# Refining an antibody Fv against V-type ATP synthase subunit F

The starting design was an antibody Fv that sat against bacterial V-type ATP synthase subunit F, mainly through its heavy-chain loops. All structures and binding outcomes described here were computed predictions, and none was measured.

Target sequence: MPKIAIIADKQTCLPFSGIGIDAVICQTSGETGRVLRKLSEEGYEVIFVSESLAANCLEVIEEISEQKTSLTITIVPDFSREFSRVAEQRLRNLIKKAVGMELPE

Starting design: VH: QVQLVQSGAEVKKPGSSVKVSCKASGGRFKYHRYSWVRQAPGQGLEYLGYIFPQEGWTNYNEKFKGRVTITADKSTSTAYMELSSLRSEDTAVYYCAREIYDGGDNAISIDVWGQGTMVTVSS VL: DVVMTQSPLSLPVTLGQPASISCRSSQSLVDSNGNTLLNWFQQRPGQSPRRLIYKVSNRASGVPDRFSGSGSGTDFTLKISRVEAEDVGVYYCMQSLQWPYTFGQGTKLEIK

Predicted structure:
């Protein structure tokens, strides 16, 4: 199983608890940038970052992506906001593709 | 510094479709939502939907119920909005807009608007 | 959908005098992180809208300090301390808490 993390707020992280994805709760983009740099050295293959947290650390995301070609950083929608049925299904499909399993309901 | 430049005015007949383009310059196109908002003559503003270009995720206002399709081309930094089955009440100025999460906060807003595209639907 | 109600809809003002525009939402605009997602836009005659205020009271870049926003919960106010000729236009509040995002009806500011 690939080593996968998600960086999001608490509400968005809740569904990933106990399914082999490392959930890292962040509240701000500044905190997210520091967490991304830390995780980039820990052997992750994919890091998902919620849209709201990624918005103000795009320089960090681009820097890490350029330097760590074995790591993919993917921006995903937040569950805790304007999350539609379609956006939820798209998030689940992205994660299923990356980990090879369905998310619990 | 970010600019959104839209395609030119269109005159359409009822029942046809229109596709409006919105070219972004001066920014990181794939990492922002691009939304479409319309303004009928003498009236207020109304959201149609948005796209997040990195993965192509969309969200639509259900009022338009399958008539609107929003796409993006990352290679040209261009978003598109297509509205089908046009009716006379679709006559409006259509704006593209870029959304951001300002100030290190998780609060979304619109920071840049395109110049608008007039679409006239007449028989 | 969240309904946004502005008053007045028409606002004639003498140059140099203050102006005040009210916006009320049909539900609270506070998100789970404590942010209040209320925005103000200005649309000058013949132009596209531009952002004035986000998160109730934060001025967008390049917006003069004569513009200020206040309010909480469901009641919000945009104030212009001294109206200038270039302030003519329509002002819209917008909520960005719940999709679809919705606008107030607009307030047309005119110089007497």
């Amino acid at each position: 199983m690939p080593k996968i993390a998600i960086i999001a707020d608490k509400q968005t992280c809740l569904p990933f608890s106990g399914i082999g994805i490392d959930a890292v709760i962040c509240q701000t983009s500044g905190e997210t940038g520091r967490v991304l740099r830390k995780l980039s050295e820990e052997g992750y293959e994919v890091i998902f970052v919620s849209e709201s947290l990624a918005a103000n650390c795009l320089e960090v995301i681009e820097e890490i992506s350029e330097q760590k070609t074995s790591l993919t950083i993917t921006i995903v929608p937040d569950f805790s906001r304007e999350f539609s049925r379609v956006a939820e299904q798209r998030l689940r499909n992205l994660i299923k593709k990356a980990v090879g399993m369905e998310l619990p309901e | 510094q970010v600019q959104l430049v839209q395609s030119g005015a269109e005159v359409k007949k009822p029942g046809s479709s229109v596709k409006v383009s919105c070219k972004a310059s001066g920014g990181r196109f794939k990492y922002h939502r691009y939304s479409w908002v319309r303004q009928a003559p003498g009236q207020g503003l109304e959201y149609l939907g948005y796209i997040f270009p990195q993965e192509g995720w969309t969200n639509y206002n259900e009022k338009f119920k399958g008539r609107v399709t929003i796409t993006a081309d990352k290679s040209t930094s261009t978003a598109y909005m297509e509205l089908s089955s046009l009716r006379s009440e679709d006559t409006a100025v259509y704006y593209c807009a870029r959304e951001i999460y300002d100030g290190g906060d998780n609060a979304i807003s619109i920071d840049v608007w395109g110049q608008g595209t007039m679409v006239t639907v007449s028989s | 959908d969240v309904v946004m109600t502005q008053s007045p809809l028409s606002l004639p003002v003498t140059l140099g005098q203050p102006a005040s525009i009210s916006c009320r939402s049909s539900q609270s605009l506070v998100d789970s992180n404590g942010n209040t997602l209320l925005n103000w836009f200005q649309q000058r005659p013949g132009q596209s809208p531009r952002r004035l205020i986000y998160k109730v009271s934060n001025r967008a870049s390049g917006v003069p300090d004569r513009f200020s926003g206040s309010g909480s919960g469901t009641d919000f106010t945009l104030k212009i301390s001294r109206v200038e000729a270039e302030d003519v236009g329509v002002y819209y509040c917008m909520q960005s808490l719940q999709w679809p995002y919705t606008f107030g009806q607009g307030t047309k500011l005119e110089i007497k």

Binder residues carry H: for the heavy chain or L: for the light chain, and target residues have no prefix. Numbering is sequential along each chain, without an antibody numbering scheme.

In CDR-H1, H:Arg28 and H:Tyr31 lay against the helix bearing Leu58 and Glu62, while H:Arg33 paired with Glu51 and Glu82. CDR-H2 covered the strand around Ile75 and reached the helix bearing Arg90 and Leu94. CDR-H3 rested near Ser52, and L:Tyr101 hydrogen-bonded to Glu82. Each variant was built on the running best and compared with it.

## 1. H:D102E

This change lengthened H:Asp102, a CDR-H3 residue with no stable target contact. With H:D102E, the binder was predicted to bind just as tightly, so the starting design stayed. The pose shifted and H:Gln54 gained a hydrogen bond to the Ile73 backbone, but the glutamate itself found no partner.

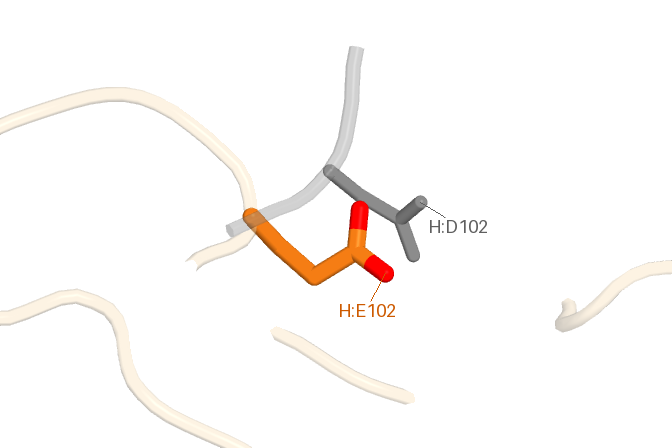
H:D102E, with the old side chain gray and the new one orange; target residues, blue in close-ups, are too distant to appear here. In every panel, a dashed line is a polar contact in that particular model; only those that persist from model to model count as bonds in the text.

## 2. H:Y101H/H:G104S/L:S32Y

H:Tyr101 lay against Glu51, Ser52 and Ala55, while H:Gly104 grazed Thr28, Ser29 and Asn56, and L:Ser32 grazed Gln11. The combination appeared inconsequential for predicted binding and was dropped. The histidine kept the packing but lost a backbone hydrogen bond to Asn56. H:Ser104 met Thr28, and L:Tyr32 bonded to Asp9 and the Phe79 backbone. Gains and losses may have cancelled.

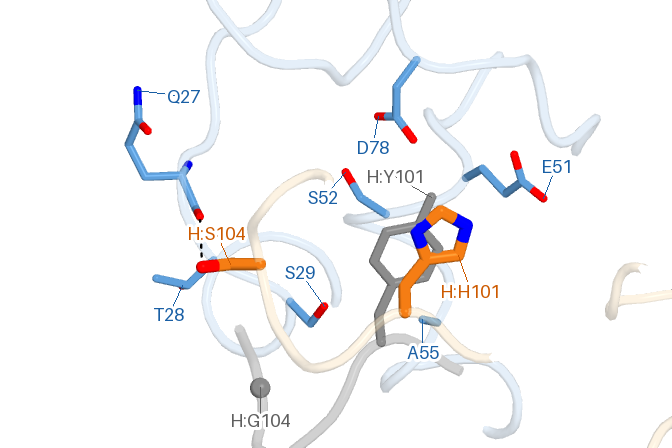
H:Y101H/H:G104S beside target Thr28, Ser29, Glu51, Ser52 and Ala55.

## 3. H:G104D

Aspartate replaced H:Gly104, which only brushed Thr28, Ser29 and Asn56. Upon this change, the complex was predicted to form more readily, and the variant became the running best. The aspartate made no lasting contact, although new hydrogen bonds linked CDR-H2 to Ile73, Ile75 and Arg90. Replacing a flexible glycine may have steadied CDR-H3, but local contacts did not explain the gain.

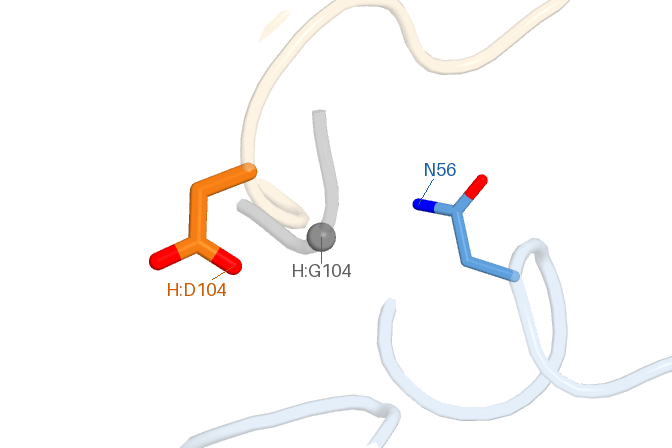
H:G104D near target Asn56.

## 4. H:D102E/L:Y101D

H:Asp102 still lacked a partner, and L:Tyr101 in CDR-L3 now only skimmed Glu82. With both changes, the binder was predicted to bind more tightly, and both were carried forward. L:Asp101 formed a salt bridge with Arg81, H:Asp104 engaged Thr28 and Ser29, and H:Glu102 remained free. Since H:D102E alone had been neutral earlier, the new charge pair seemed the likelier cause.

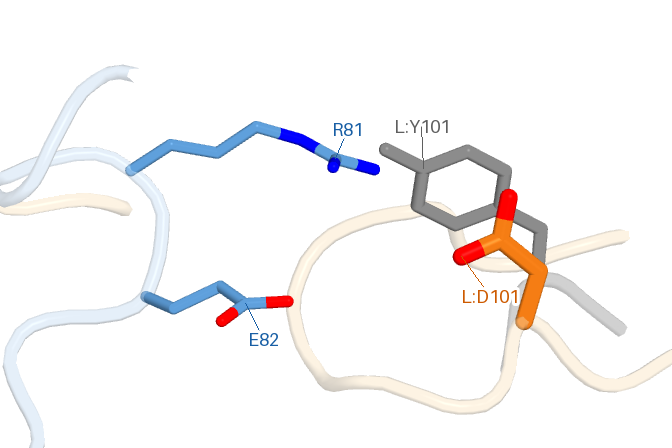
L:Y101D beside target Arg81 and Glu82.

## 5. H:R28G/H:I100G/L:L37Y

H:Arg28 leaned on Leu58 and formed salt bridges with Glu59 and Glu62, whereas H:Ile100 and L:Leu37 had no regular target contact. The trio appeared highly detrimental to predicted binding and was discarded. L:Tyr37 reached Arg81, but neither glycine engaged the target, and H:Asp104 released Thr28 and Ser29. Lost charge pairing and a looser CDR-H3 were both plausible causes.

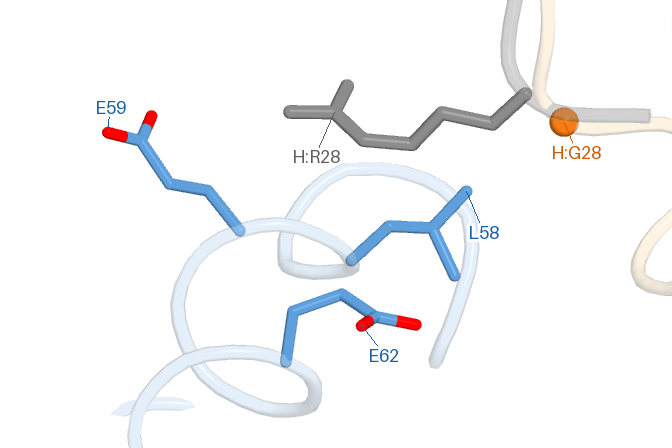
H:R28G beside target Leu58, Glu59 and Glu62.

## 6. H:R33N

H:Arg33 formed a salt bridge with Glu51 while lying near the similarly charged Arg81. Upon its change to asparagine, the modelled complex formed far less readily, so arginine stayed. H:Asn33 still hydrogen-bonded to Glu51, but H:Phe52 no longer rested against that residue. The salt bridge was probably worth much more than any relief from repulsion by Arg81.

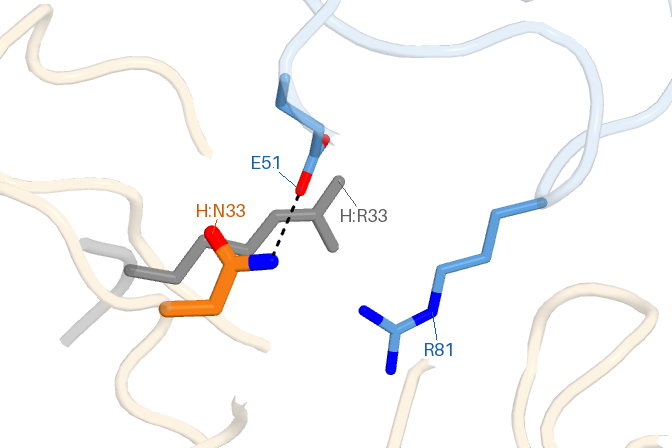
H:R33N with target Glu51 and Arg81.

## 7. H:Y31S

H:Tyr31 spanned helix and strand, touching Leu58, Glu62 and Ile75. With serine there, the binder was predicted to bind less tightly, and the running best stood. The serine scarcely reached Leu58, and both CDR-H1 arginines lost some packing. The large ring likely filled a space that a short polar side chain could not.

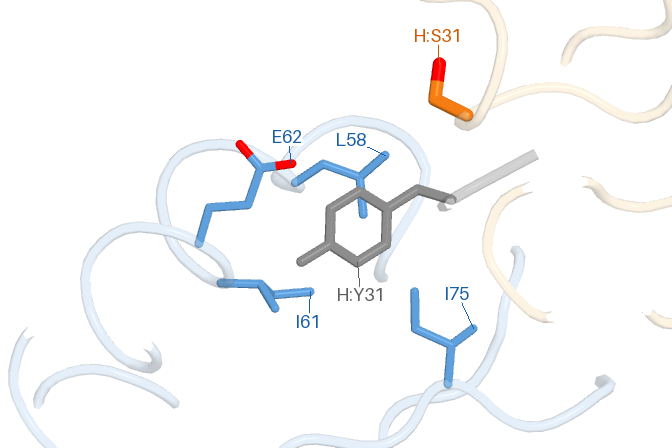
H:Y31S among target Leu58, Ile61, Glu62 and Ile75.

## 8. H:Q54M

H:Gln54 hydrogen-bonded to the target backbone at Ile73 and Ile75. Changing it to methionine appeared detrimental to computed binding, so glutamine was retained. Methionine lay against Ile75 but made neither bond, and CDR-H1 lost packing. Exposed strand backbone offers polar groups, which an amide presumably satisfied better than a nonpolar side chain.

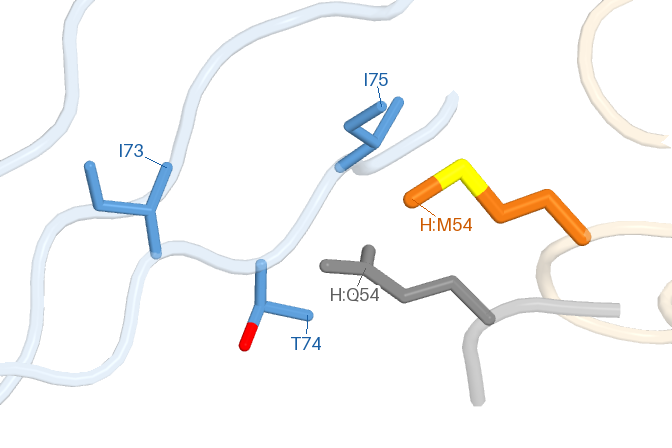
H:Q54M along target Ile73, Thr74 and Ile75.

## 9. H:Y101L/H:G103D

H:Tyr101 hydrogen-bonded to Glu51 and covered Ser52 and Ala55, while the H:Gly103 backbone bonded to Asn56. Upon the double change, the complex was predicted to form less readily, and the variant was set aside. Leucine touched only Ala55 and Asn56, and H:Asp103 had no partner. Either lost hydrogen bond could have mattered, despite new bonds from H:Asn106 to Gln27 and Ser29.

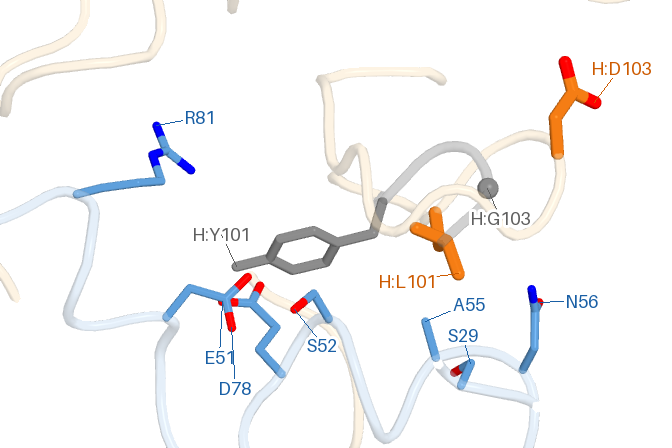
H:Y101L/H:G103D near target Glu51, Ser52, Ala55 and Asn56.

## 10. H:E55D/L:S32P/L:D101G

H:Glu55 rested on Thr74, L:Ser32 brushed Gln11 and Ser80, and L:Asp101 paired with Arg81. With these three changes, the binder was predicted to bind far less tightly, and none was kept. H:Asp55 gained a salt bridge to Arg90 and L:Pro32 met Ser80. However, the Arg81 pairing vanished and H:Trp57 left Pro77 and Leu94, losses that may have outweighed the gains.

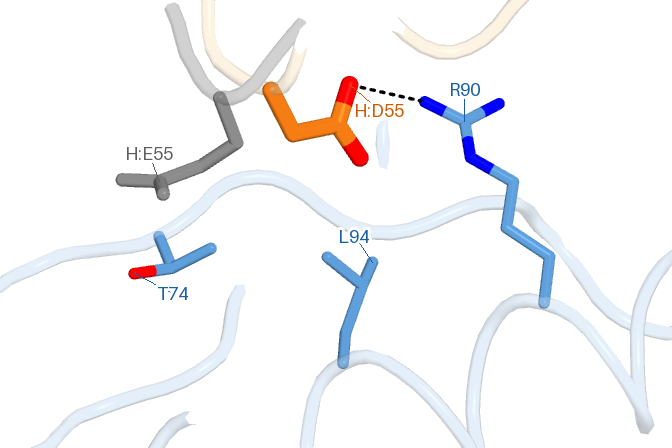
H:E55D with target Thr74, Arg90 and Leu94.

## 11. H:E55S

Here H:Glu55, lying against Thr74, was changed alone. H:E55S appeared beneficial to predicted binding and entered the running best. The serine hydrogen-bonded to the Ile75 backbone, H:Gln54 settled against Ile75, and H:Trp57 reached Leu91, although H:Asp104 lost some contact. A small, uncharged residue may have let CDR-H2 fit the strand more closely.

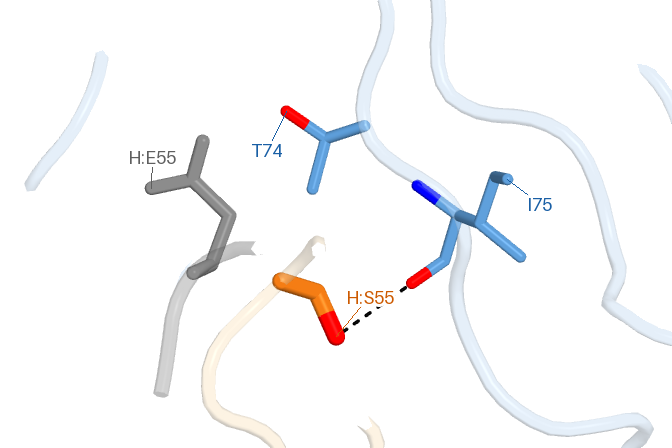
H:E55S beside target Thr74 and Ile75.

## 12. H:Q54N

This change shortened H:Gln54, whose amide bonded to the backbone of both Ile73 and Ile75. Upon H:Q54N, the modelled complex formed less readily, so glutamine remained. Asparagine held Ile75 but missed Ile73. Together with the methionine variant, this suggested that the position needed both an amide and sufficient reach.

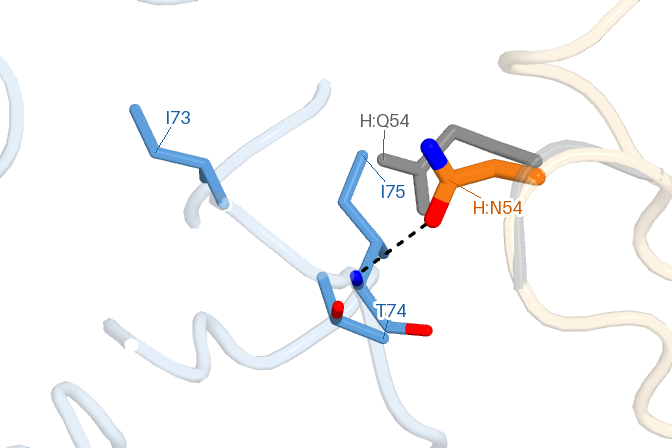
H:Q54N along target Ile73, Thr74 and Ile75.

## 13. H:F52I

The ring of H:Phe52 sat against Glu51 and Ile75. With isoleucine in its place, the binder was expected to bind about as tightly, and the running best was unchanged. Isoleucine preserved both contacts and added Pro77, suggesting that hydrophobic bulk mattered here more than aromaticity.

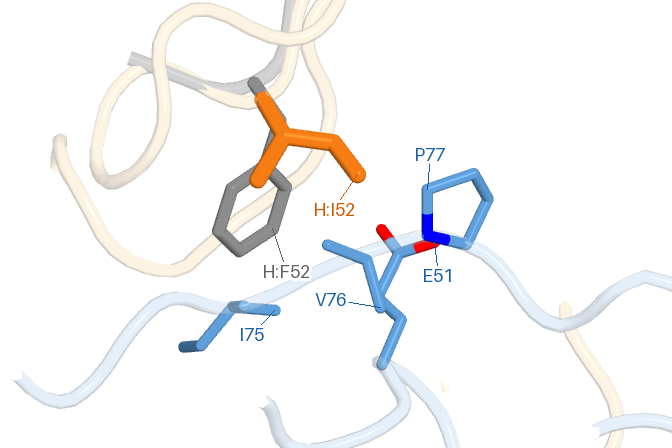
H:F52I among target Glu51, Ile75, Val76 and Pro77.

## 14. H:S55T

This change added a methyl group to H:Ser55, which bonded to the Ile75 backbone. It appeared inconsequential for modelled binding, and serine stayed. Threonine traded that hydrogen bond for contact with Leu94. Serine's earlier advantage may therefore have come more from being small and neutral than from one particular bond.

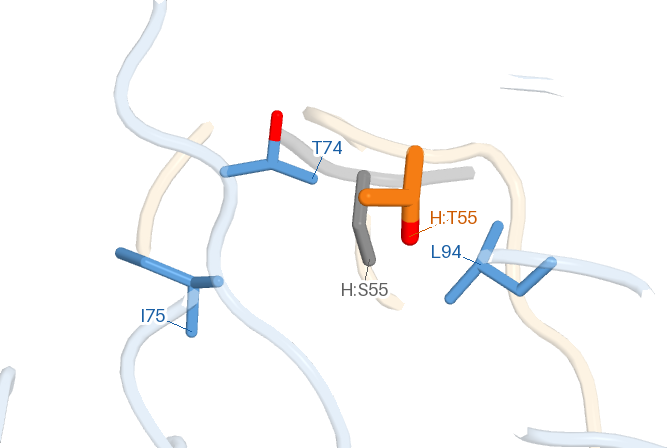
H:S55T near target Thr74, Ile75 and Leu94.

## 15. H:W57F/L:D31N/L:N33K

H:Trp57 contacted Pro77, Phe79, Arg90, Leu91 and Leu94. In CDR-L1, L:Asp31 grazed Arg81 and L:Asn33 had no partner. Upon these changes, the complex was predicted to form more readily, giving a new running best. Phenylalanine kept all of tryptophan's partners except Phe79, L:Lys33 bonded to the Gln27 backbone, and L:Asn31 sat free. H:Asp104 also regained its hold on Thr28 and Ser29. Better engagement of that stretch may have helped, but no single change could be credited.

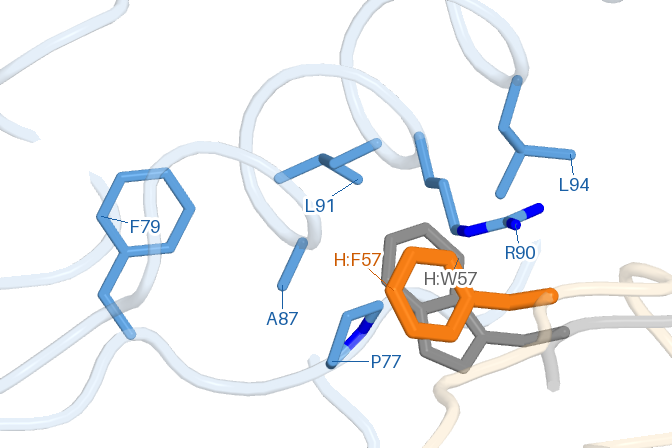
H:W57F among target Pro77, Phe79, Arg90, Leu91 and Leu94.

## 16. H:R28Y/H:Q54M/L:V30D

H:Arg28 touched Leu58 and paired with Glu62, H:Gln54 bonded to the strand backbone, and L:Val30 made no persistent contact. With all three replaced, the binder was predicted to bind much less tightly, and the variant was rejected. Tyrosine kept Leu58 without the salt bridge, methionine lay over Thr74 and Ile75, and L:Asp30 found no partner. Both H:Met54 and H:Ser55 lacked bonds to the strand. Packing apparently could not replace the polar interactions.

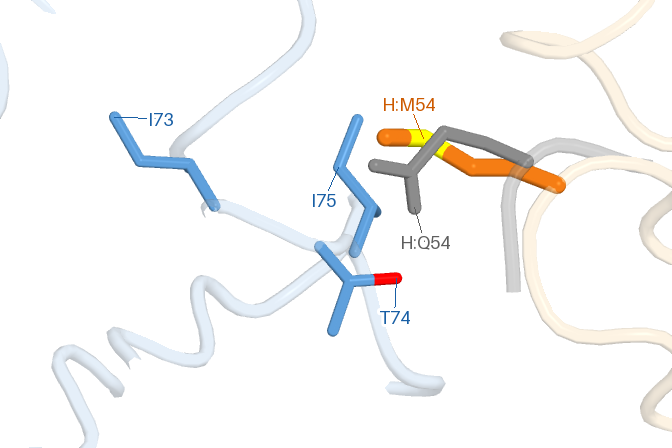
H:Q54M beside target Ile73, Thr74 and Ile75.

## 17. H:Y50R/H:F52M

H:Tyr50 lightly touched Glu51 and Pro77, while H:Phe52 covered Glu51 and Ile75. The pair of changes appeared strongly detrimental to predicted binding and was not kept. The arginine made no stable contact, methionine lost Ile75, and H:Arg33 lost its packing against Glu51. An unpaired charge, reduced hydrophobic contact or both could have been responsible.

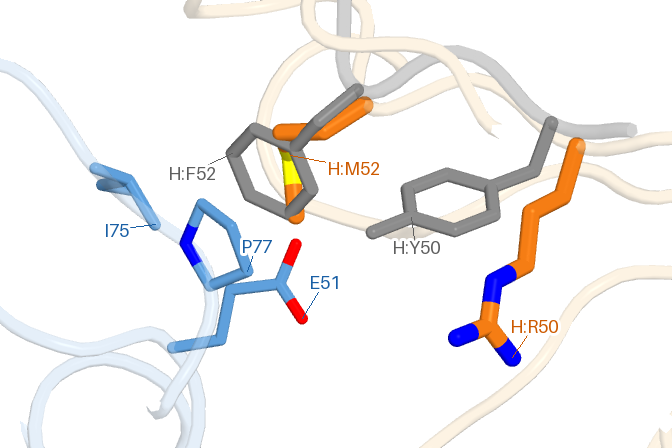
H:Y50R/H:F52M with target Glu51, Ile75 and Pro77.

## 18. L:Q27M

L:Gln27 in CDR-L1 had no consistent contact with the target. Upon its change to methionine, the complex was predicted to form as readily as before, and the running best stood. Methionine made no contact either, probably because this position lay outside the interface.

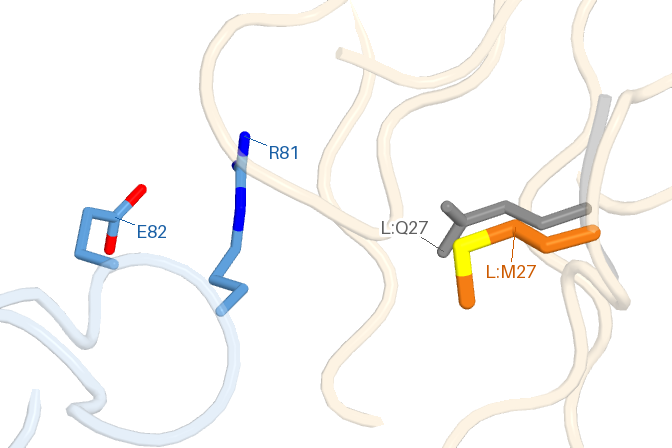
L:Q27M with target Arg81 and Glu82.

## The resulting design and what the target favors

Variant 15 was the overall best, with a confidently modelled interface and far better predicted binding than the start. It carried H:E55S/H:W57F/H:D102E/H:G104D and L:D31N/L:N33K/L:Y101D.

Final design: VH: QVQLVQSGAEVKKPGSSVKVSCKASGGRFKYHRYSWVRQAPGQGLEYLGYIFPQSGFTNYNEKFKGRVTITADKSTSTAYMELSSLRSEDTAVYYCAREIYEGDDNAISIDVWGQGTMVTVSS VL: DVVMTQSPLSLPVTLGQPASISCRSSQSLVNSKGNTLLNWFQQRPGQSPRRLIYKVSNRASGVPDRFSGSGSGTDFTLKISRVEAEDVGVYYCMQSLQWPDTFGQGTKLEIK

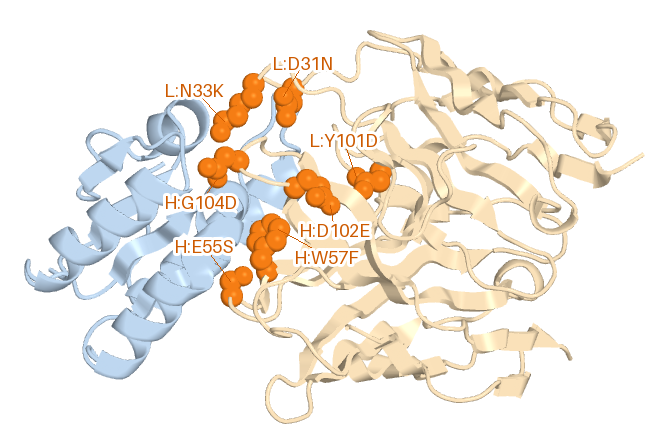
The whole final complex, with the target pale blue, the binder pale orange and side chains that differ from the start as orange spheres.

The predictions favored positive charge facing the target's acidic helical surface: H:Arg33 at Glu51 and probably H:Arg28 at Glu62, although the latter was only changed in combinations. Around Ile75, they favored a large ring at H:Tyr31 and hydrophobic bulk at H:Phe52, where isoleucine also served. The strand backbone suited the long amide of H:Gln54, next to a small neutral residue such as H:Ser55 or threonine.

Other preferences were less certain. Aromatic H:Phe57 covered Pro77, Leu91 and Leu94, and H:Tyr101 covered Glu51, Ser52 and Ala55, but neither position was varied alone. H:Asp104 and L:Lys33 supplied hydrogen bonds to Ser29 and Gln27. L:Asp101 near Arg81 seemed useful, though its salt bridge was not a steady feature of the final model.

Overall, the predictions favored keeping charge pairs and backbone hydrogen bonds around a hydrophobic center. The changes to avoid were neutralizing H:Arg33, shrinking H:Tyr31, and shortening H:Gln54 or making it nonpolar.